Mutating a nanobody against the acidic face of ParE

A glutamate on a helix of ParE, a plasmid stabilization system protein from the Chryseobacterium group, was the most distinctive residue of this site, lying within reach of all three binding loops (CDRs) of the starting nanobody. Every statement about binding below is a prediction drawn from a modeled interface, and neither structures nor outcomes were measured.

Target sequence: MIRVEITEEAQQDIDNIEEFLLQNWNERVLLNFYDKLENAITILESGKVFFEKYEDTKYRKFLLTKHNTMICDLRADVLYVLRIINNFQNPDDNYESISK

Starting nanobody sequence: QVQLVESGGGLVQAGGSLRLSCAASRRASRAIGMAWFRQAPGKEREFVAKINRSGSRTTYGDSVKGRFTISRDNAEYLVYLQMDSLKPEDTAVYYCAADWGSFSAIAPEDFNYWGQGTQVTVSS

This is the structural model for those sequences.
């Protein structure tokens, strides 16, 4: 079992997703997003997840919803969720925001 | 900024009730889990109750199950702990805490943000 930590940058991504979902959808969609986020963290904590690499970086990706992917970095026994990105955005832009 | 401020503590007779409130900043209110802990003098912090972001899941410590109820009001950025059938052993400082990790996390070490605490004293 590994510890999962959500960075301040990823927390801000969650805030932005919430604002987007409330403006463009509804509370039901928002609550479903949070339930999926909770389930994803539980799965990641198991330590038994297959990780795909995020492009040619050391970072790993984990599909959160069909629209969002978690970008993670495993450091010793802590998995850091660095960002939560939109699956249809330009990968170069996402990589730059992560590497900062 | 993440800030948590507890209120509603006080002195109450055994068998009585109190309701604690935790005022959370907007960011703290959006944490994956919000929880109450308590610490009696000379003891370690004990898990009391946790509620997830949507409010759909709650978890209670064995010593308070059936007597305490955690709830939240996301519009006002508040988390509540309704404490009924209070006993002298419920006497403690009660802390509100926020966690951005798994809902199953209930150890004090799993929580990133803490309030300053509010005293609850239950007289016999």
């Amino acid at each position: 079992m590994i510890r999962v930590e959500i960075t301040e940058e990823a927390q801000q991504d969650i805030d932005n997703i919430e604002e987007f979902l409330l403006q463009n959808w509804n509370e039901r969609v928002l609550l479903n997003f949070y339930d999926k986020l909770e389930n994803a963290i539980t799965i990641l904590e198991s330590g038994k997840v297959f990780f795909e690499k995020y492009e040619d970086t050391k970072y790993r990706k984990f599909l959160l919803t069909k629209h969002n992917t978690m970008i993670c970095d495993l450091r010793a026994d802590v998995l850091y969720v660095l960002r939560i990105i939109n699956n249809f955005q330009n990968p170069d832009d996402n990589y730059e925001s992560i590497s900062k | 900024q993440v800030q948590l401020v507890e209120s509603g503590g006080g002195l109450v007779q055994a068998g009585g009730s109190l309701r604690l409130s935790c005022a959370a900043s907007r960011r703290a209110s959006r944490a994956i889990g919000m929880a109450w802990f308590r610490q009696a003098p000379g003891k370690e912090r004990e898990f009391v109750a946790k509620i997830n972001r949507s409010g759909s899941r709650t978890t209670y410590g064995d010593s308070v199950k059936g007597r305490f109820t955690i709830s939240r009001d996301n519009a006002e950025y508040l988390v509540y702990l309704q404490m009924d059938s209070l006993k002298p052993e419920d006497t403690a400082v009660y802390y509100c805490a926020a966690d951005w990790g798994s809902f199953s996390a209930i150890a004090p070490e799993d929580f990133n943000y803490w309030g300053q605490g509010t005293q609850v004293t239950v007289s016999s």

Residues are numbered sequentially along each chain, without an antibody scheme. The glutamate was target E38, and the helical surface around it also presented Y34 and the acidic D15, E18, D35 and E45. A strand near the target's N terminus ran alongside. Each step introduced one or two mutations into the best binder so far, called the template, and was judged against it.

The first step combined I32L in CDR1 with N52S in CDR2. Binder I32 had packed against target L37 and E38, while N52 had both touched and hydrogen-bonded to E38. Predicted affinity increased, and the double mutant became the template. L32 now rested on target I6 and Y34, and S52 kept the asparagine's contacts. Binder R53 gained a backbone hydrogen bond to E38 and S54 settled against target Y34 and D35, although F103 left E38. The smaller serine may have let CDR2 sit closer, but the two contributions could not be separated here.

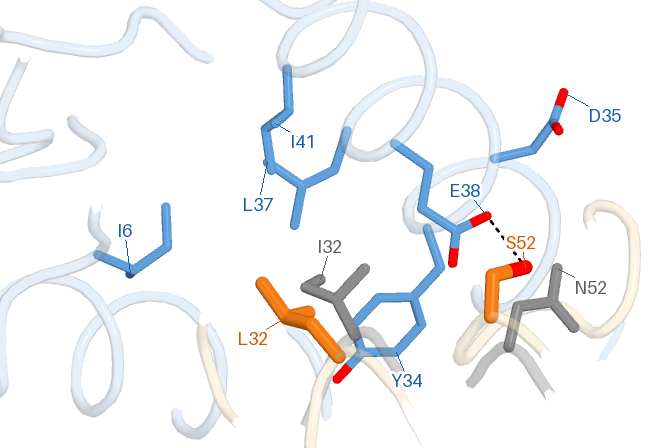
I32L and N52S near target I6, Y34, L37 and E38, with old side chains in gray, new ones in orange and target residues in blue. Here and below, any dashes link polar atoms that lie close in one sampled model; a bond that most other predictions lack is treated as absent in the text.

The next step examined S56D in CDR2 with S102I in CDR3. Binder S56 had hydrogen-bonded to target D35, and S102 had touched and hydrogen-bonded to target E45. Modeled binding was greatly diminished, and the template was kept. The variant could not be placed reliably on the target. An aspartate facing D35 would invite repulsion, and isoleucine has no hydroxyl to offer E45, so either mutation could have been responsible.

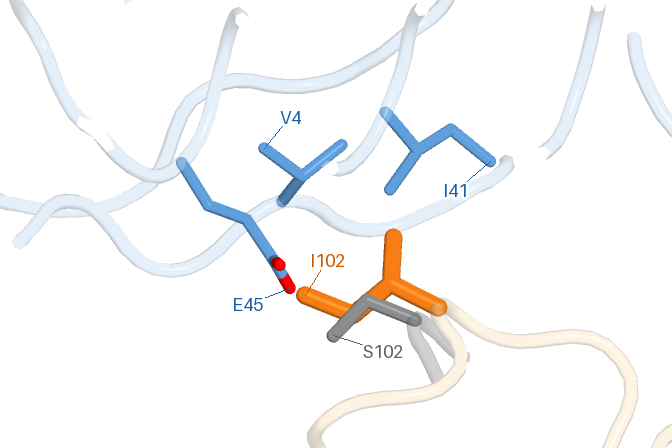
S102I near target V4, I41 and E45, with the variant laid onto the template's pose.

S54G removed a CDR2 side chain. The serine had lain against target Y34 and D35 and bonded to E38 through both hydroxyl and backbone. Engagement with the target was predicted to be impaired, and the mutation was dropped. No dependable binding geometry emerged. Glycine probably gave up the hydroxyl's grip on E38 and loosened the loop as well.

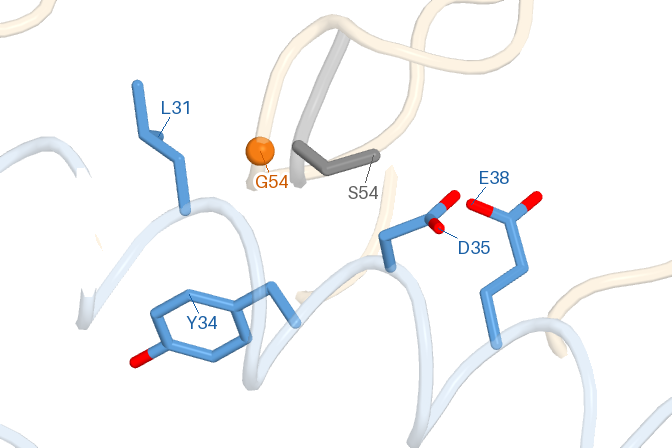
S54G beside target L31, Y34, D35 and E38.

S56Y put an aromatic ring in place of the binder serine that hydrogen-bonded to target D35. Computationally, this variant bound more favorably than the template and replaced it. Y56 packed against D35, while binder R57 lost a hydrogen bond to target N39. The broader contact of a large side chain apparently outweighed the lost polar bonds.

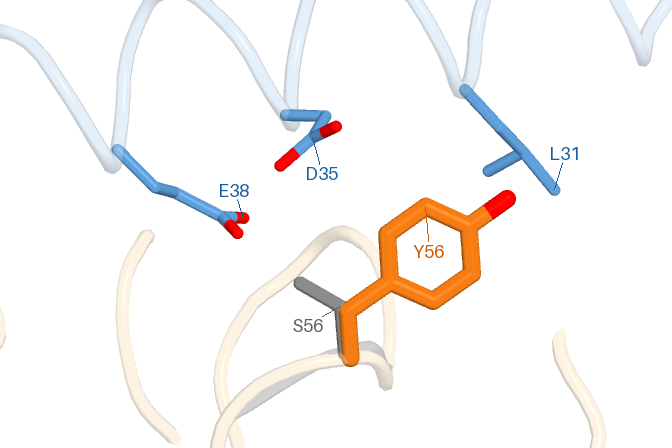
S56Y beside target L31, D35 and E38.

S54T was then paired with G101R in CDR3. Binder S54 had touched target Y34 and bonded to E38, and G101 had made a backbone-to-backbone hydrogen bond with target I6. The pair was predicted to lower affinity and was not adopted. Both positions kept their contacts, and T54 added packing on D35 and E38. Elsewhere, binder R30, R57 and S102 gained hydrogen bonds to target Y34, T42 and V4, respectively. However, R30 lost its salt bridge to target E19, and R57 lost its salt bridge to D35 and its packing on E38. Those losses may have outweighed the gains, though neither mutation could be singled out.

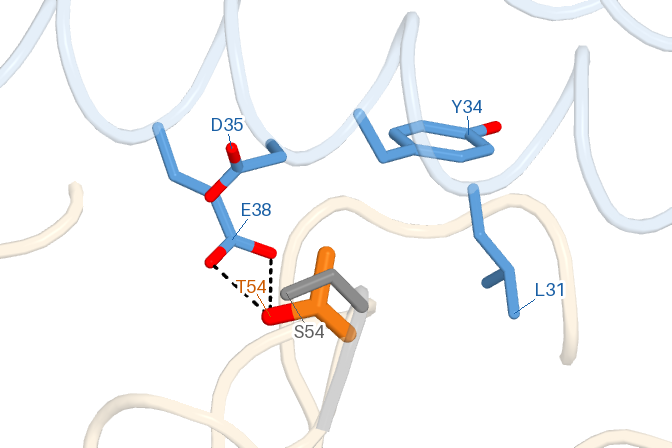
S54T beside target Y34, D35 and E38.

S102D and S104E replaced two CDR3 serines that each hydrogen-bonded to target E45. Computed affinity decreased sharply, leaving the template unchanged. The model found no convincing pose. Exchanging hydrogen-bond donors for carboxylates next to a glutamate would be expected to turn attraction into repulsion.

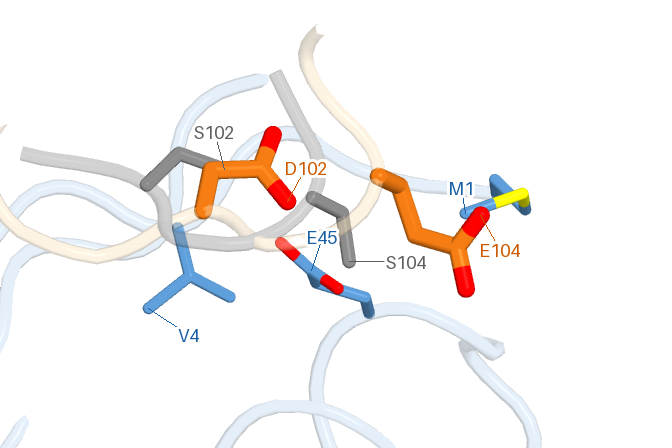
S102D and S104E near target M1, V4 and E45, with the variant laid onto the template's pose.

The following step examined G101R with S102T. Binder G101 had bonded to the backbone of target I6, and S102 to target E45. Predicted binding was enhanced, and both mutations entered the template. R101 retained the backbone bond, with no steady contact from its side chain. T102 turned from E45 to the target strand, packing on R3 and hydrogen-bonding to the backbone of V4. Threonine favors extended conformations and may have steadied CDR3 along that strand, while arginine's charge may have suited the acidic target. Neither was tested alone.

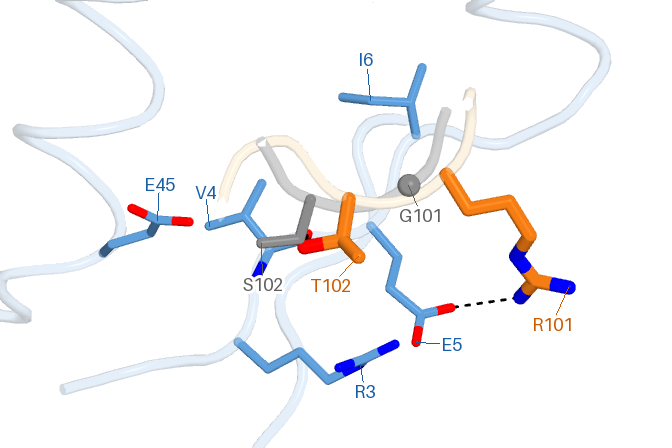
G101R and S102T beside the target strand from R3 to I6 and target E45.

S54T was next combined with N112D in CDR3. Binder S54 still touched target Y34 and bonded to E38, whereas N112 had no lasting contact with the target. Engagement was predicted to be preserved at about the same level, and the template stayed. T54 again kept the serine's bonds and added packing on D35 and E38, while D112 made no steady contact. Threonine thus seemed to fit, without evident benefit in this pairing.

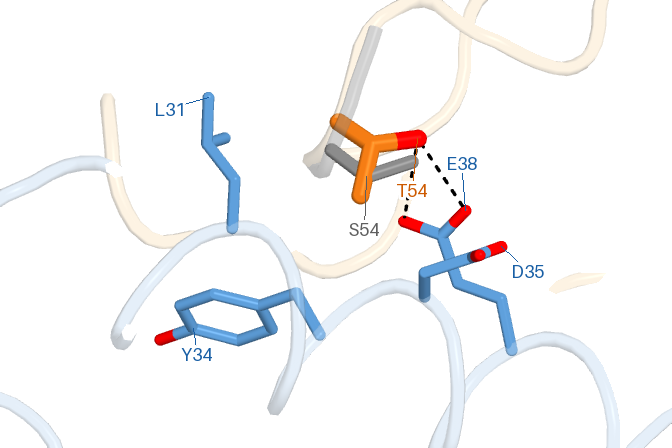
S54T among target L31, Y34, D35 and E38.

R53K exchanged one positive side chain for another in CDR2. The arginine had formed a salt bridge with target E18, packed on Y34 and bonded to E38 through its backbone. In the model, the variant bound far less favorably than the template and was discarded. K53 kept the Y34 and E38 contacts but lost the E18 bridge, and binder R26 and R30 lost their bridges to target E19. Charge alone was apparently insufficient. Arginine's longer reach and broad guanidinium group may have held CDR1 and CDR2 in place against the acidic patch.

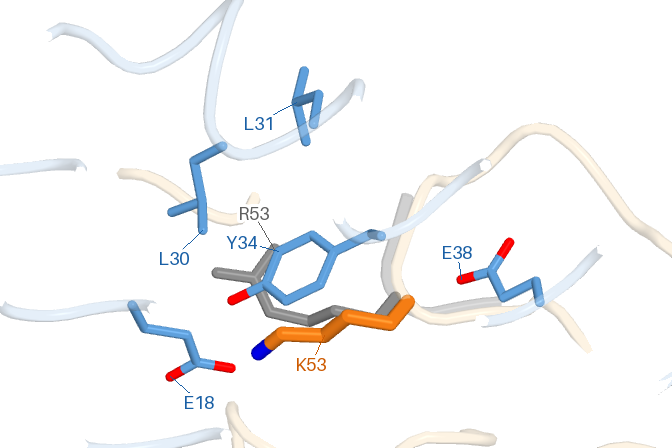
R53K near target E18, Y34 and E38.

Another step joined S54T to I106T in CDR3. Binder S54 had its usual contacts with target Y34 and E38, and I106 had no persistent contact. This variant was predicted to be strongly affinity-lowering and was set aside. T54 behaved as before, T106 did not engage the target, and binder R57 lost a hydrogen bond to the backbone of target D35. These contacts hardly explained so large a drop. Because S54T had been tolerated alongside N112D, suspicion fell on I106T, which may have removed hydrophobic support for the CDR3 loop.

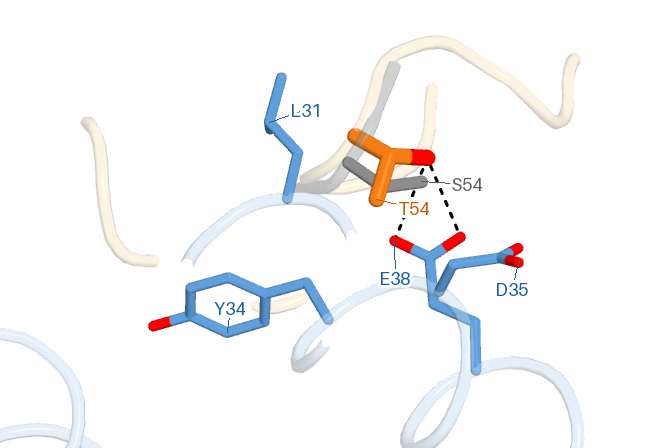
S54T next to target Y34, D35 and E38.

S104R placed a long, positive side chain where the binder's serine had hydrogen-bonded to target E45. Predicted affinity decreased steeply, and the template was retained. No trustworthy pose was obtained. Although the charge complemented E45, arginine was probably too long for a position where a short hydroxyl already reached the glutamate.

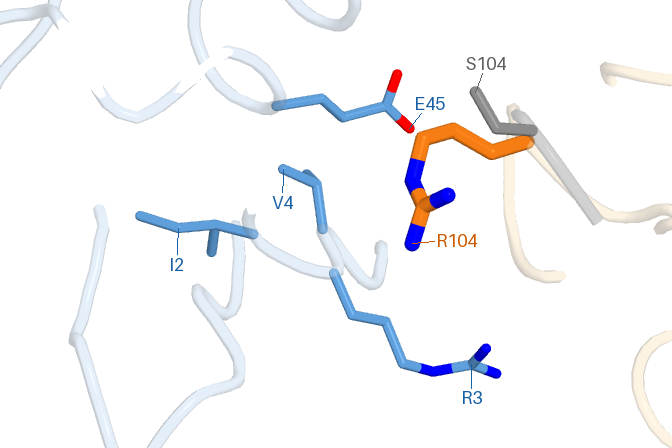
S104R near target I2, R3, V4 and E45, with the variant laid onto the template's pose.

S54Y was examined next, substituting a ring for the binder serine that lay against target Y34 and bonded to E38. Computed binding was severely diminished, and the mutation was rejected. The variant had no well-defined placement. Tyrosine carries a hydroxyl too, but far from the backbone, and its ring probably could not fit between the loop and the helix.

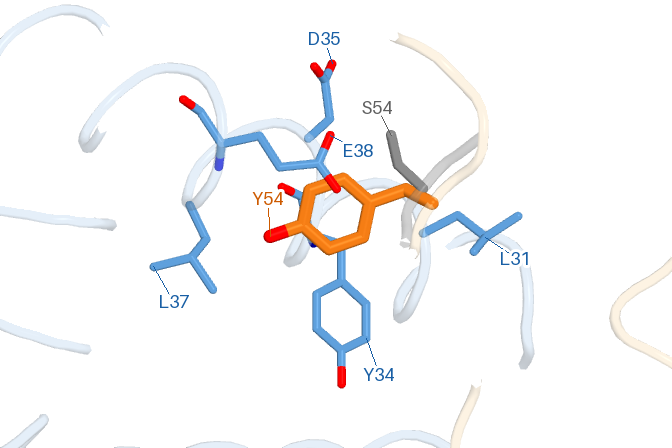
S54Y against target L31, Y34, D35 and E38, with the variant laid onto the template's pose.

Y56F removed the hydroxyl from the binder ring that packed on target D35. Engagement was expected to be essentially preserved, and the template kept its tyrosine. F56 packed on D35 in the same way, suggesting that the hydroxyl contributed little. Binder R26 lost its salt bridge to target E19 at no evident cost.

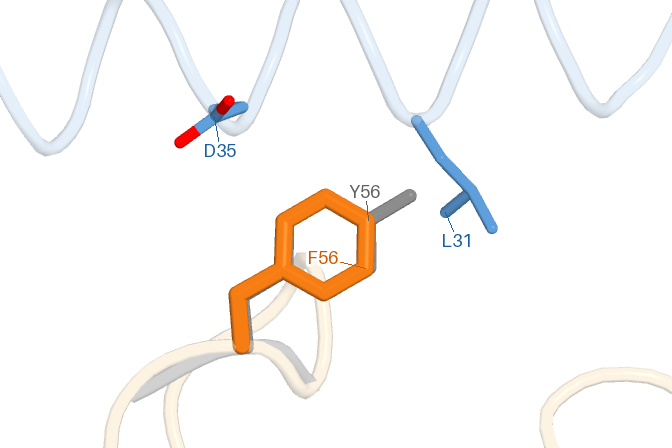
Y56F beside target L31 and D35.

L32I restored the original CDR1 residue, replacing a leucine that packed on target I6. Computationally, the revertant bound less favorably than the template, so leucine stayed. I32 only grazed target I6 and E38. Leucine branches farther from the backbone and seemed to reach I6 better. This single mutation supported the view that I32L had contributed to the gain in the first step.

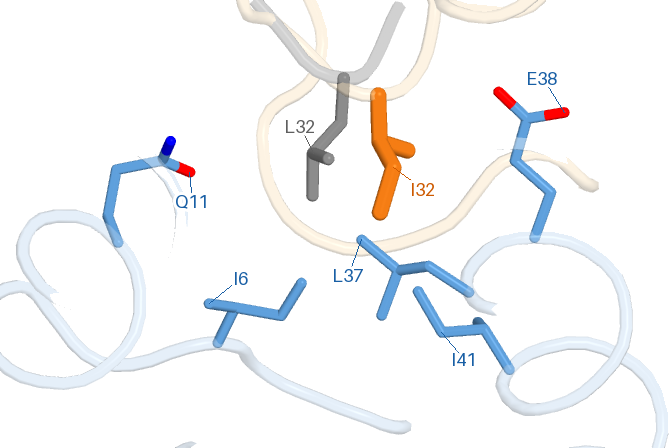
L32I near target I6, L37, E38 and I41.

Y56K replaced the binder ring resting on target D35 with a flexible, positive chain. The variant was predicted to be affinity-preserving and did not displace the template. K56 packed on D35 and formed a salt bridge with it, while binder R26 again lost its bridge to target E19. Tyrosine, phenylalanine and lysine therefore performed alike, which suggested that packing on D35 mattered more than the particular chemistry.

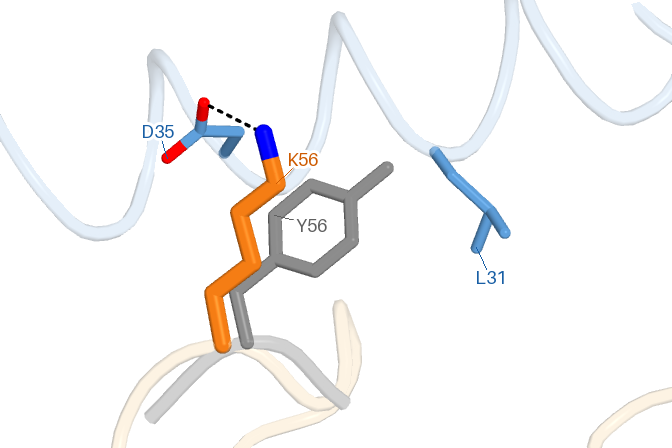
Y56K beside target L31 and D35.

S54H introduced an imidazole at the binder serine that touched target Y34 and bonded to E38. Modeled affinity decreased greatly, and the template was unchanged. The complex could not be modeled with confidence. Histidine can donate a hydrogen bond, but like tyrosine it was probably too bulky here.

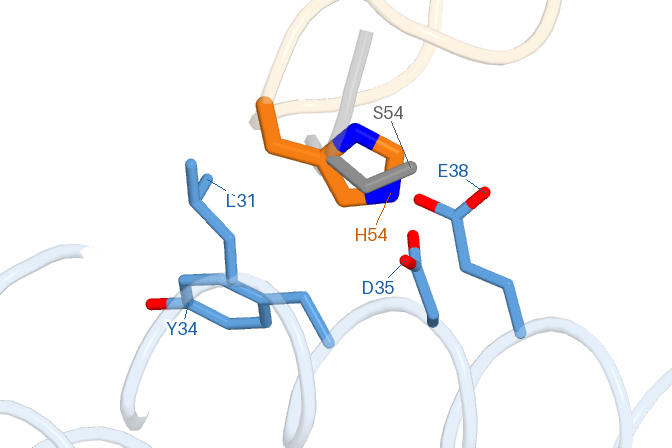
S54H among target L31, Y34, D35 and E38.

The next step examined S104L, a hydrophobic replacement for the binder serine bonded to target E45. Predicted binding was much diminished, and the serine was kept. L104 packed on target M1 and E45 and bonded to E45 through its backbone, but it had no side-chain donor. Added packing apparently could not repay the loss of the hydroxyl. Together with S104R, this pointed to a need for a small, polar residue.

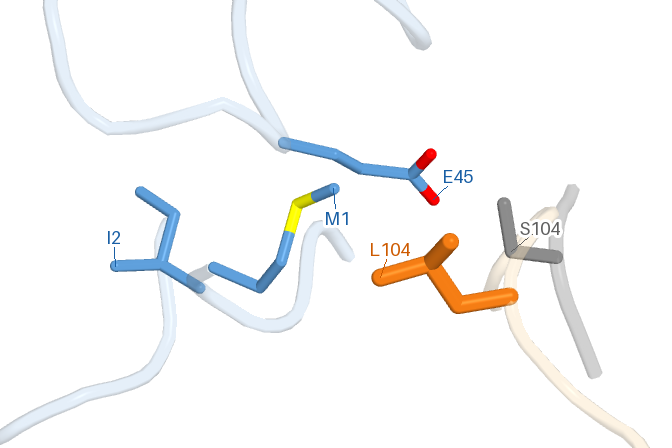
S104L near target M1, I2 and E45.

R30I altered the CDR1 arginine that packed on target E18 and formed salt bridges with E18 and E19. Engagement was predicted to be badly impaired, and the mutation was not carried forward. No reliable pose remained. A short, nonpolar side chain could pair with neither glutamate, which probably deprived CDR1 of an anchor.

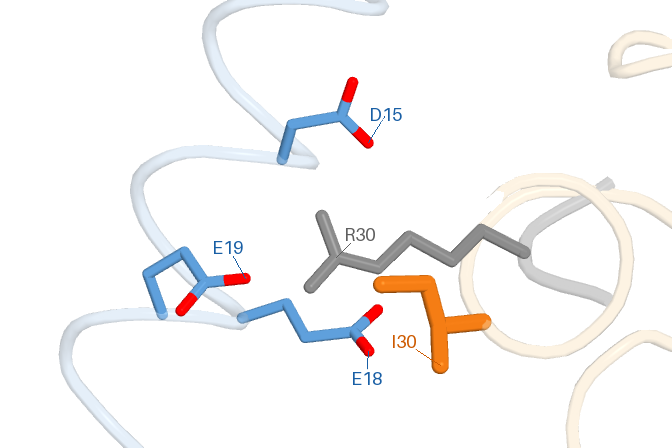
R30I near target D15, E18 and E19, with the variant laid onto the template's pose.

S54K was combined with R57Y in CDR2. Binder S54 had touched target Y34 and bonded to E38. R57 had formed salt bridges with target D35 and E38, bonded to the D35 backbone and packed on E38. Computationally, the double mutant bound far less favorably than the template, which was retained. Its position on the target was left uncertain. Lysine may have crowded position 54, and tyrosine could not replace the arginine's salt bridges, but their effects were not separated.

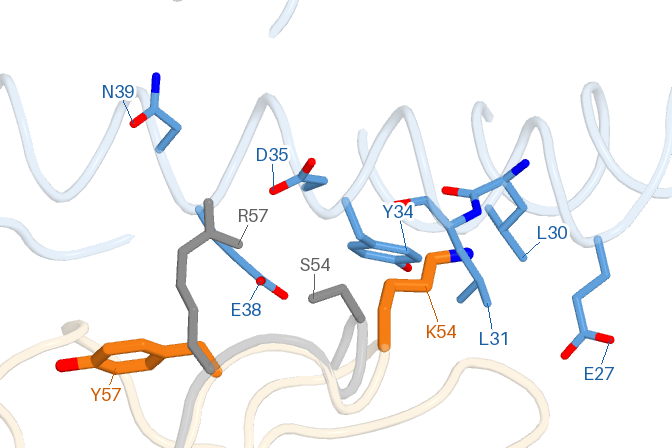
S54K and R57Y near target Y34, D35, E38 and N39, with the variant laid onto the template's pose.

The best design overall carried I32L, N52S, S56Y, G101R and S102T. It was predicted to bind far better than the starting nanobody, and its interface was modeled with confidence.

Final nanobody sequence: QVQLVESGGGLVQAGGSLRLSCAASRRASRALGMAWFRQAPGKEREFVAKISRSGYRTTYGDSVKGRFTISRDNAEYLVYLQMDSLKPEDTAVYYCAADWRTFSAIAPEDFNYWGQGTQVTVSS

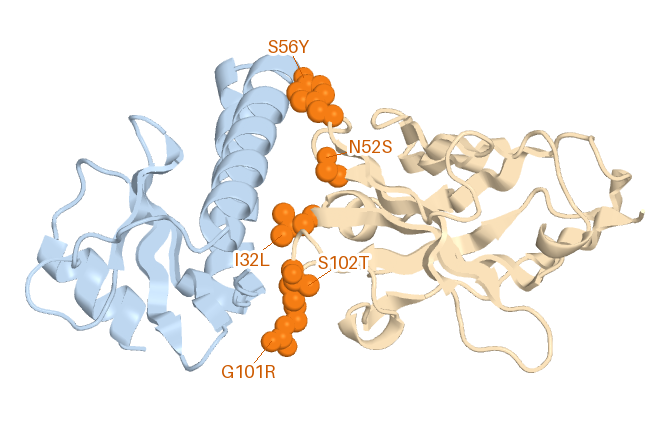
The final complex, with the target in pale blue, the binder in pale orange and side chains that differ from the start as orange spheres.

The predictions favored a binder that met this target's acidic helices with arginines and small hydroxyl groups. Target E38 was the hub, held by binder S52, S54, R57 and the backbone of R53, with F103 packed against it and target I41. Binder R30 and R53 paired with target E18, and neither isoleucine at 30 nor lysine at 53 was an adequate substitute. Binder R26 and R27 added bridges to target E19 and D15, although the R26 bridge appeared dispensable.

Side-chain size mattered position by position. The models preferred serine at binder 54, where threonine could fit but glycine and bulky residues fared poorly, and serine at 104, facing target E45. Position 56 favored a larger side chain, aromatic or lysine, lying on target D35. Along the target strand, the favored arrangement was leucine at 32 against I6, a backbone bond from R101 to I6, and threonine at 102 against R3 and V4.

The predictions argued against enlarging binder positions 54 or 104 and against replacing the arginines that reached E18. Less certainly, because the evidence came from paired mutations, they also disfavored carboxylates facing target D35 or E45 and the loss of binder R57 or I106.